Antibody Fv replacements against a Rhizobium VapC toxin

The target was a type II toxin-antitoxin system VapC family toxin from an unclassified Rhizobium.

Target sequence: MSVIIDTNVLVRAIVQDNAEEAERAMAVLAAHEVVIPNQTFCELIWVLGRVYKLSHGELIGVVSAWSDTEGVVVDTAAVAAGLAIMKRGGDFADGIVAFEGRRMGGSVLATFDRRAARILADEGNECILV

Starting Fv, with heavy (HC) and light (LC) chains each numbered sequentially: VH: EVQLQESGPSLVKPSQTLSLTCSVTGDSINILFWSWIRKFPGNKLEYMGYIIYRAGKDYHPSLKSRISITRDTSKNQYYLQLNSVTTEDTATYYCASFSRGVWGAGTTVTVSS VL: DIVLTQSPATLSVTPGDSVSLSCRASQSVDEYLHWYQQKSHESPRLLIKYAKELASGIPSRFSGSGSGTDFTLSINSVETEDFGMYFCQQSLQVFFTFGGGTKLEIK

Folding the sequences together gives this model.
């Protein structure tokens, strides 16, 4: 049986700042094959960076470790695209947005963010600045 | 207030295993990244590796063959083990949390006959 | 590995002088560059995060600038408590790297 994991369950398991919730979250993760959706990863990274002050490199480490964990199912191509953007200094979510949009038939990402557009373009994602 | 303190031997003989302890107070080591760094004579700093609870651990490629980082959550401690040391491993060793912005005071380890 | 090169290795100044310390990266680290101070027998102390953001409790005489490969730490009107080692650190990659340091010493 595969269990879809939301952001709060994953945060509790990783951060461990509430012992009772962490224990329950870990019990679910130990008992099942788990599925981590792209949105859960995007939200996790935001929480860990903003609330728990993880560095950019540490966030890469968290995503990489969880995506490589036995019994954890992820959208491997999407996660790889998100990580490729992060390794250039960009945001994971921008890589996910570009990847998912292209999979749905989009060809160009429109953004206000000049830095994001440059990083995305360096990875082969066409952008227009609005 | 988060505090880290390194402990272990100050002198280790070549070919032996260096074992250090980081004791953490004011926070749980189950939270986030916990790292080992060393500073060589001449002030060069090297990031040795990290451990995260449940998400795993990884080490700098130059050390992977002889390093181990482990933890004991019941003691709120994490550990460095470096096998087969040489005089080139003489350094001041720090434990650190970069997300908390704290380092230990460091412990100097000399590798000498 | 991303190599961080700091210059100068030593700065000798009189209290009240203003100084700038350089850190150059071998490849772009975007804004993921941080500055530390380490005095003798003390733990490293975070001064500037993300190239420009003053860390909590750090005096406003400290400031940072730069992005990409070239970064500067500035101290406006050095005080006697500022003497010590300063080093930069990148956090773009999970295995952080550090500069060789600049020693700020009294003239």
């Amino acid at each position: 049986m595969s269990v879809i994991i939301d952001t709060n369950v994953l945060v509790r398991a990783i951060v461990q700042d509430n012992a009772e919730e962490a224990e329950r979250a870990m019990a679910v993760l130990a008992a099942h094959e788990v599925v981590i959706p792209n949105q859960t990863f995007c939200e996790l990274i935001w929480v860990l960076g903003r609330v728990y002050k993880l560095s950019h490199g540490e966030l890469i480490g968290v995503v990489s470790a969880w995506s490589d964990t036995e019994g954890v199912v992820v959208d491997t191509a999407a996660v790889a695209a998100g990580l490729a953007i992060m390794k250039r200094g960009g945001d994971f979510a921008d890589g996910i947005v570009a990847f998912e949009g292209r999979r749905m038939g989009g060809s160009v990402l429109a953004t206000f963010d000049r830095r994001a557009a440059r990083i995305l373009a360096d990875e082969g994602n066409e952008c227009i600045l609005v | 207030e988060v505090q880290l303190q390194e402990s272990g031997p100050s002198l280790v003989k070549p070919s032996q295993t260096l074992s250090l302890t980081c004791s953490v107070t004011g926070d749980s080591i189950n939270i986030l990244f916990w790292s080992w760094i060393r500073k060589f004579p001449g002030n060069k700093l090297e990031y040795m590796g990290y451990i995260i609870y449940r998400a795993g651990k990884d080490y700098h490629p130059s050390l992977k063959s002889r390093i181990s980082i482990t933890r004991d959550t019941s003691k709120n401690q994490y550990y460095l083990q470096l096998n087969s040391v040489t005089t080139e491993d003489t350094a001041t060793y720090y434990c650190a949390s970069f997300s908390r912005g704290v380092w230990g005071a460091g412990t100097t380890v000399t590798v000498s006959s | 590995d991303i190599v961080l090169t700091q210059s100068p290795a030593t700065l000798s100044v009189t209290p009240g002088d203003s100084v700038s310390l350089s850190c150059r990266a071998s490849q772009s680290v975007d804004e993921y560059l941080h500055w530390y101070q380490q005095k003798s027998h003390e733990s490293p102390r975070l001064l500037i995060k993300y190239a420009k953001e003053l860390a909590s409790g750090i005096p406003s005489r400290f400031s940072g600038s730069g992005s990409g490969t070239d970064f500067t730490l500035s101290i406006n009107s050095v005080e006697t408590e500022d003497f010590g080692m300063y080093f930069c650190q990148q956090s773009l990659q999970v295995f952080f790297t550090f500069g060789g340091g600049t020693k700020l010493e009294i003239k």

All structures and binding effects here were predicted by computer, not measured.

Step 1 was HC p.Ala55Ser, in CDR-H2, where alanine rested against target Trp66. The ranking hardly moved, and the starting design remained the incumbent, the best so far. Serine held no steady contact, suggesting that the small nonpolar contact mattered little.

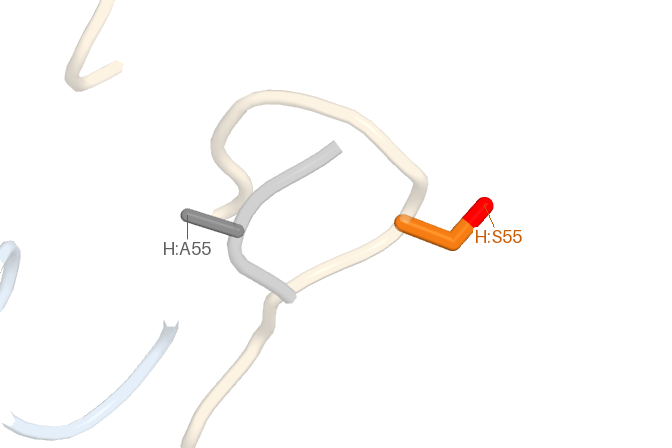
HC p.Ala55Ser, old side chain gray and new orange, with no target residue (blue in other close-ups) near enough to draw. Throughout, dashed lines are the polar contacts of just the one model drawn; the text follows the consensus of the predictions, so the two can differ.

Step 2 paired HC p.Arg54Tyr with LC p.Tyr50Phe. The arginine lay against target Met26, while LC Tyr50 grazed target Leu54 and Ser55. The pair ranked about level and was dropped. HC Tyr54 reached target Met26, Leu29 and Trp66, but LC Phe50 had no steady partner and LC Tyr32 lost its hydrogen bond to the target Gly89 backbone. Gains and losses may have cancelled.

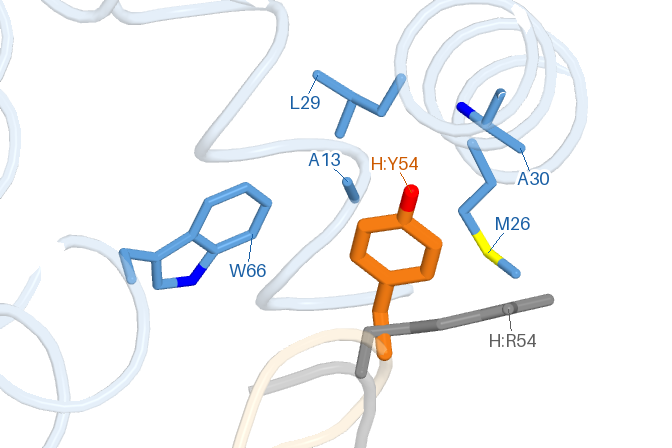
HC p.Arg54Tyr with target Ala13, Met26, Leu29, Ala30 and Trp66.

Step 3, HC p.Phe33Leu, replaced a CDR-H1 ring lying against target Glu58 and Gly61. It ranked far worse. The complex could not be modelled confidently, so the new contacts were unknown, but the broad, flat ring probably helped seat the antibody on this helix.

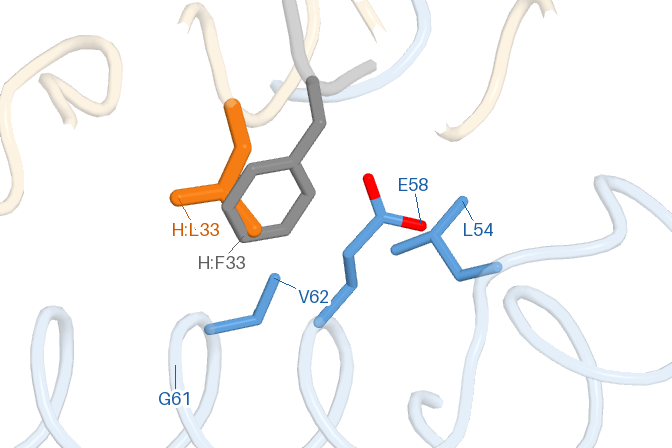
HC p.Phe33Leu with target Leu54, Glu58, Gly61 and Val62.

Step 4 combined HC p.Ala55Gly, at the contact with target Trp66, and HC p.Phe98Leu, at a CDR-H3 residue skimming target Glu58. The modelled interaction got weaker. Leucine kept that light touch, glycine made no steady contact, and HC Arg54 left target Met26. Either a looser CDR-H2 or the missing ring could have been responsible.

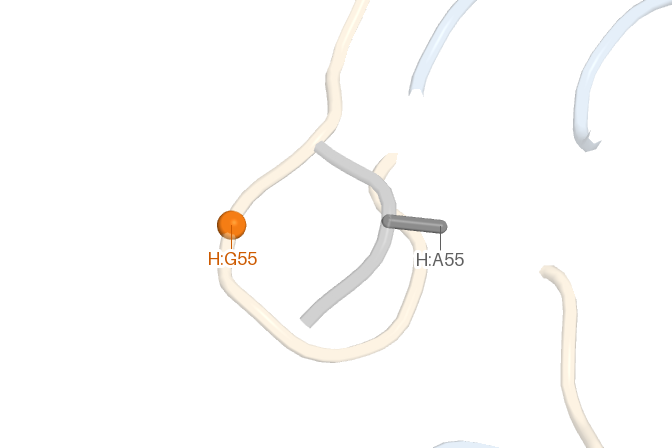
HC p.Ala55Gly, with no target residue near enough to draw.

Step 5 joined HC p.Phe33Leu and LC p.Tyr50Phe, altering the ring on target Glu58 and Gly61 and the one near target Leu54 and Ser55. This ranked far worse, with no reliable binding geometry. Judging by step 3, the HC replacement was probably enough to explain it.

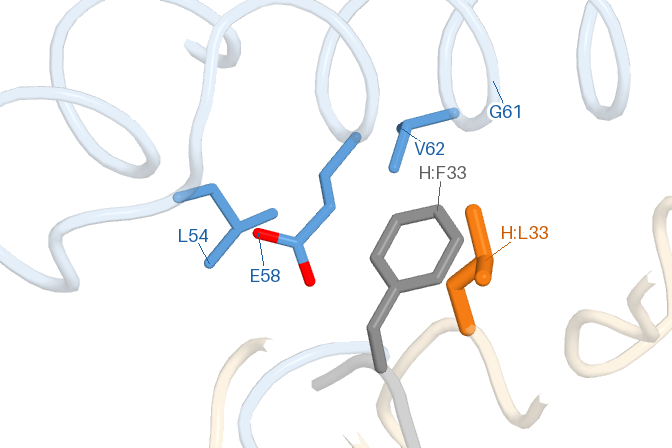
HC p.Phe33Leu in the paired variant, with target Leu54, Glu58, Gly61 and Val62.

Step 6, LC p.Gln93Ser, shortened a CDR-L3 residue that brushed target Gly57. The modelled interaction got stronger, making this the incumbent. Serine still only brushed Gly57, while neighbouring LC Val94 shifted from that glycine to target Ile60. A smaller side chain may have let the loop settle, though the contacts gave no clear explanation.

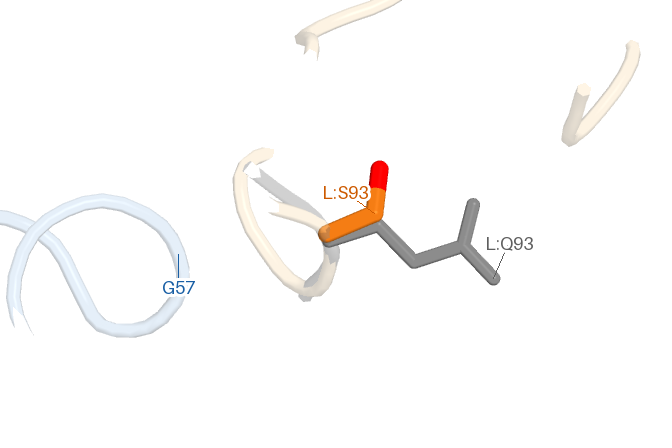
LC p.Gln93Ser with target Gly57.

Step 7 tried LC p.Phe96Leu, where the CDR-L3 ring leaned on target Ser55 and Glu58. The variant ranked worse. Leucine held neither contact, probably because it lacked the ring's reach.

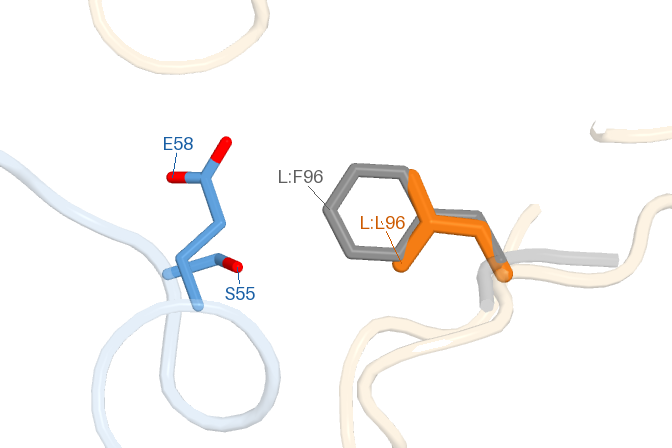
LC p.Phe96Leu with target Ser55 and Glu58.

Step 8 brought together HC p.Tyr50Asp and HC p.Phe98Tyr, whose original rings only grazed target Gly61 and Glu58, respectively. It ranked far worse and could not be placed reliably. Aspartate might have been repelled by target Glu58, or the added hydroxyl might have lacked room, but neither replacement was tested alone.

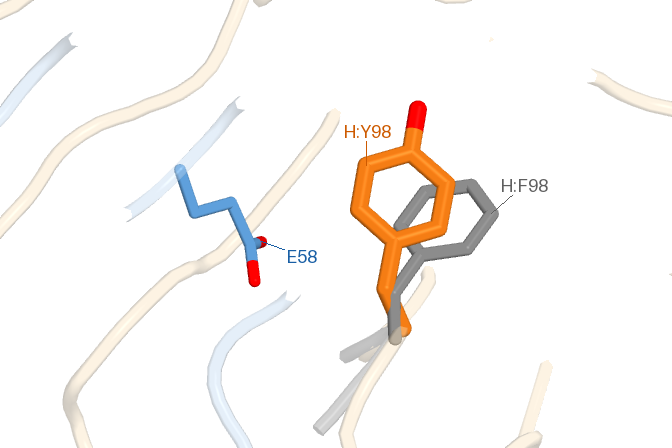
HC p.Phe98Tyr laid onto the earlier pose, with target Glu58.

Step 9 was HC p.Arg54Phe, at the CDR-H2 arginine touching target Met26. It ranked better and was carried forward. Phenylalanine settled against target Trp66, and an uncharged ring plausibly suited this hydrophobic patch. Tyrosine had also reached it in step 2, where its hydroxyl, the accompanying LC replacement or the earlier background may have masked a benefit.

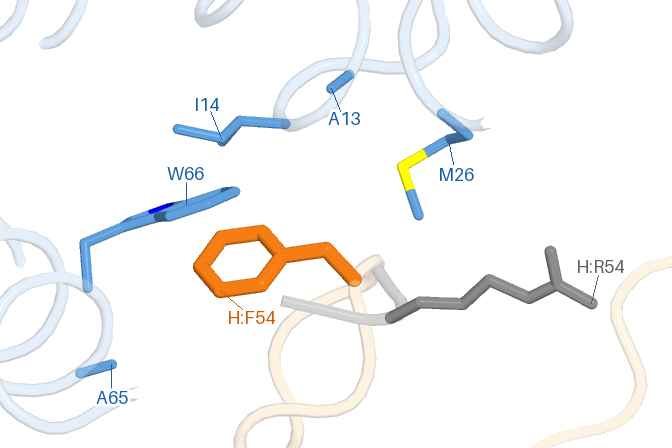
HC p.Arg54Phe with target Ala13, Ile14, Met26, Ala65 and Trp66.

Step 10 made LC p.Ser91Leu and LC p.Ser93Gly. The first serine shared a backbone-to-backbone hydrogen bond with target Gly57, which the second only brushed. The modelled interaction got much weaker. Both contacts survived, but LC Phe96 came away from target Ser55 and Glu58, and HC Phe33 from target Leu54. Leucine's bulk or glycine's flexibility may have disturbed these rings.

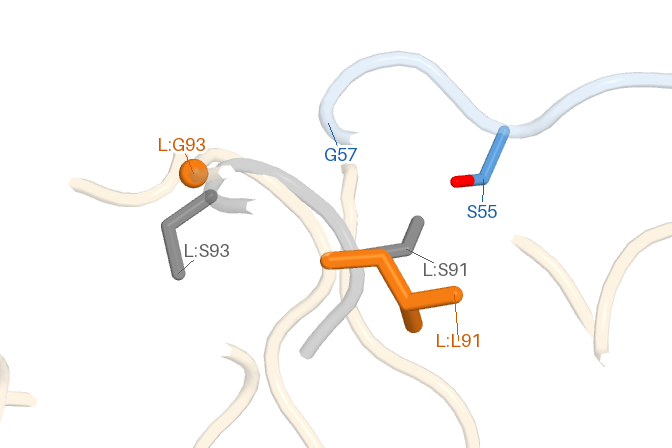
LC p.Ser91Leu and p.Ser93Gly with target Ser55 and Gly57.

Step 11, HC p.Phe33Arg, put a positive charge where the ring now met target Leu54, Glu58 and Val62. The result ranked far worse, and its pose was uncertain. Although arginine can pair with glutamate, this site seemed to need a ring against its nonpolar surfaces, consistent with the leucine result.

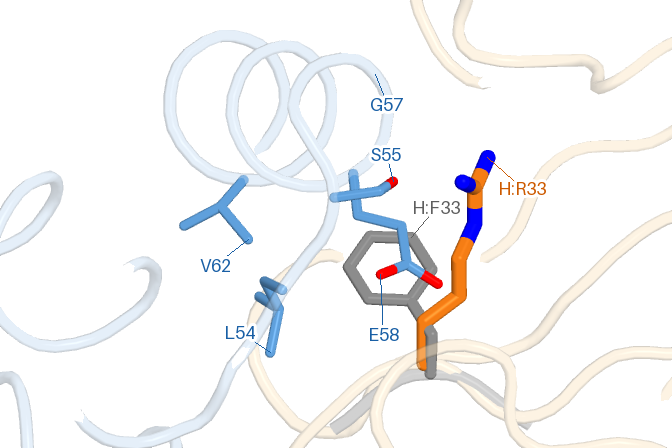
HC p.Phe33Arg laid onto the earlier pose, with target Leu54, Ser55, Gly57, Glu58 and Val62.

Step 12 tested HC p.Ile29Ser, at a CDR-H1 residue without a steady target partner. It ranked worse. Serine found no partner either, and HC Asn30 gained contact with target Tyr52, so the contacts did not explain the decline.

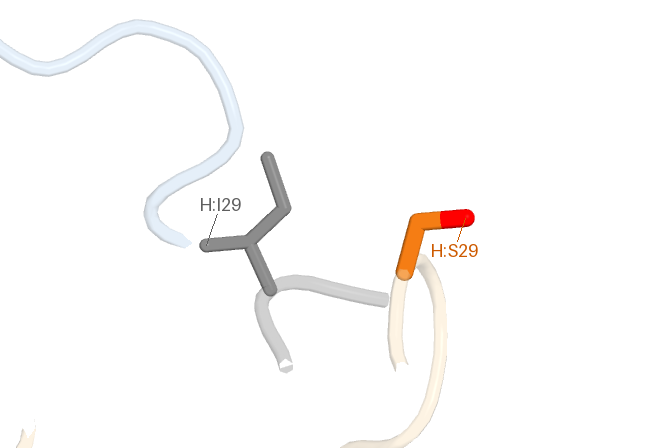
HC p.Ile29Ser, with no target residue near enough to draw.

Step 13 combined HC p.Leu32Ile in CDR-H1 with LC p.Asp30Ser in CDR-L1. The leucine touched target Leu54, and the aspartate formed a salt bridge with target Arg115. The modelled interaction strengthened, and both replacements entered the incumbent. Isoleucine nestled among target Ile14, Val15, Tyr52 and Leu54, while serine gave up the bridge and only skimmed target Gly89 and Arg115. Isoleucine's branching may have fitted the hydrophobic cluster better, but the credit could not be assigned to either replacement.

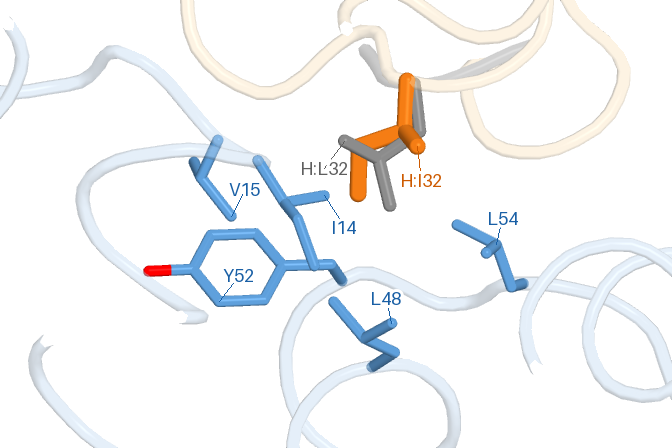
HC p.Leu32Ile with target Ile14, Val15, Leu48, Tyr52 and Leu54.

Step 14 repeated HC p.Ile29Ser, with the isoleucine now resting on target Asp17. The ranking was essentially unchanged, and the incumbent stayed. Serine just grazed Asp17. Taken with step 12, this suggested that the position's importance depended on the surrounding sequence more than on direct contact.

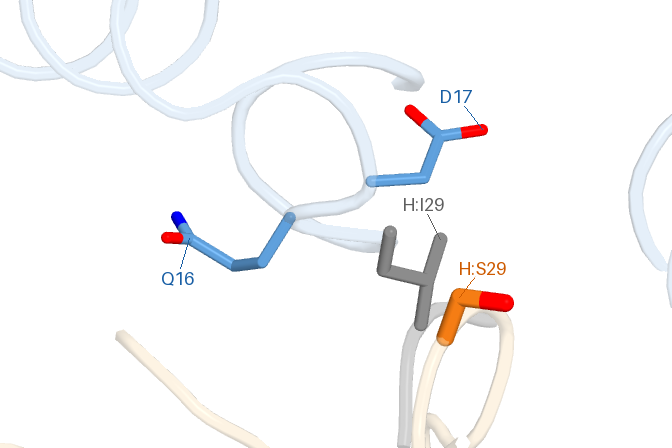
HC p.Ile29Ser with target Gln16 and Asp17.

Step 15 paired HC p.Phe98Leu with LC p.Leu92Val. The phenylalanine skimmed target Glu58, and the CDR-L3 leucine lightly touched target His56, Gly57, Ile60 and Met86 through Gly89. The modelled interaction became far weaker. Those light contacts persisted except for target Arg88, which hardly explained the drop. Every variant replacing HC Phe98 had ranked worse, hinting at a loop-supporting role, but each carried a second replacement.

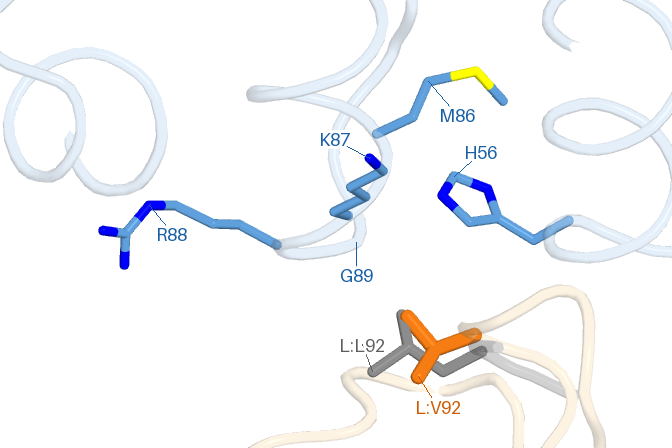
LC p.Leu92Val with target His56, Met86, Lys87, Arg88 and Gly89.

The best design overall came from step 13 and ranked far better than the start. It carried HC p.Leu32Ile, HC p.Arg54Phe, LC p.Asp30Ser and LC p.Gln93Ser, and its interface was predicted with confidence.

Final sequence: VH: EVQLQESGPSLVKPSQTLSLTCSVTGDSINIIFWSWIRKFPGNKLEYMGYIIYFAGKDYHPSLKSRISITRDTSKNQYYLQLNSVTTEDTATYYCASFSRGVWGAGTTVTVSS VL: DIVLTQSPATLSVTPGDSVSLSCRASQSVSEYLHWYQQKSHESPRLLIKYAKELASGIPSRFSGSGSGTDFTLSINSVETEDFGMYFCQQSLSVFFTFGGGTKLEIK

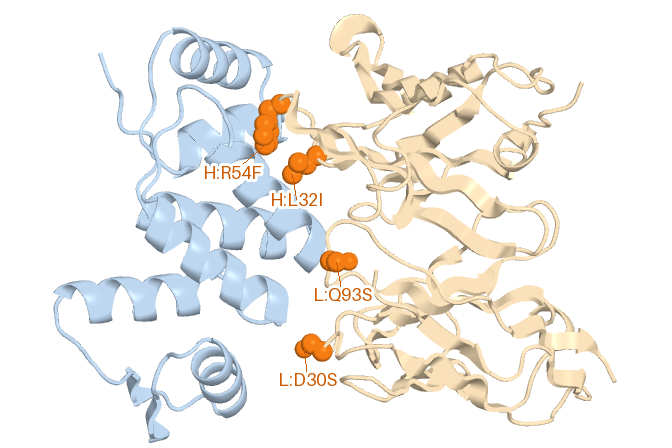
The final complex, target pale blue and binder pale orange, with side chains differing from the start as orange spheres.

On the HC, the predictions favored nonpolar side chains of particular shapes: Phe33 against target Glu58 and Val62, Phe54 against target Trp66 and, on paired evidence only, Ile32 among target Ile14, Val15, Tyr52 and Leu54. On the LC, they favored Phe96 against target Glu58 and small serines at 91 and 93 beside target Gly57. The best model also kept LC Tyr32 hydrogen-bonded to target His56 and the Gly89 backbone, while LC Glu31 supplied the salt bridge to target Arg115.

The predictions argued most clearly against leucine or arginine at HC 33, followed by leucine at LC 96, and serine at HC 29 never helped. Paired replacements also advised caution with HC Tyr50 and Phe98 and with reshaping LC 91 to 93, even where direct contact with the target was faint.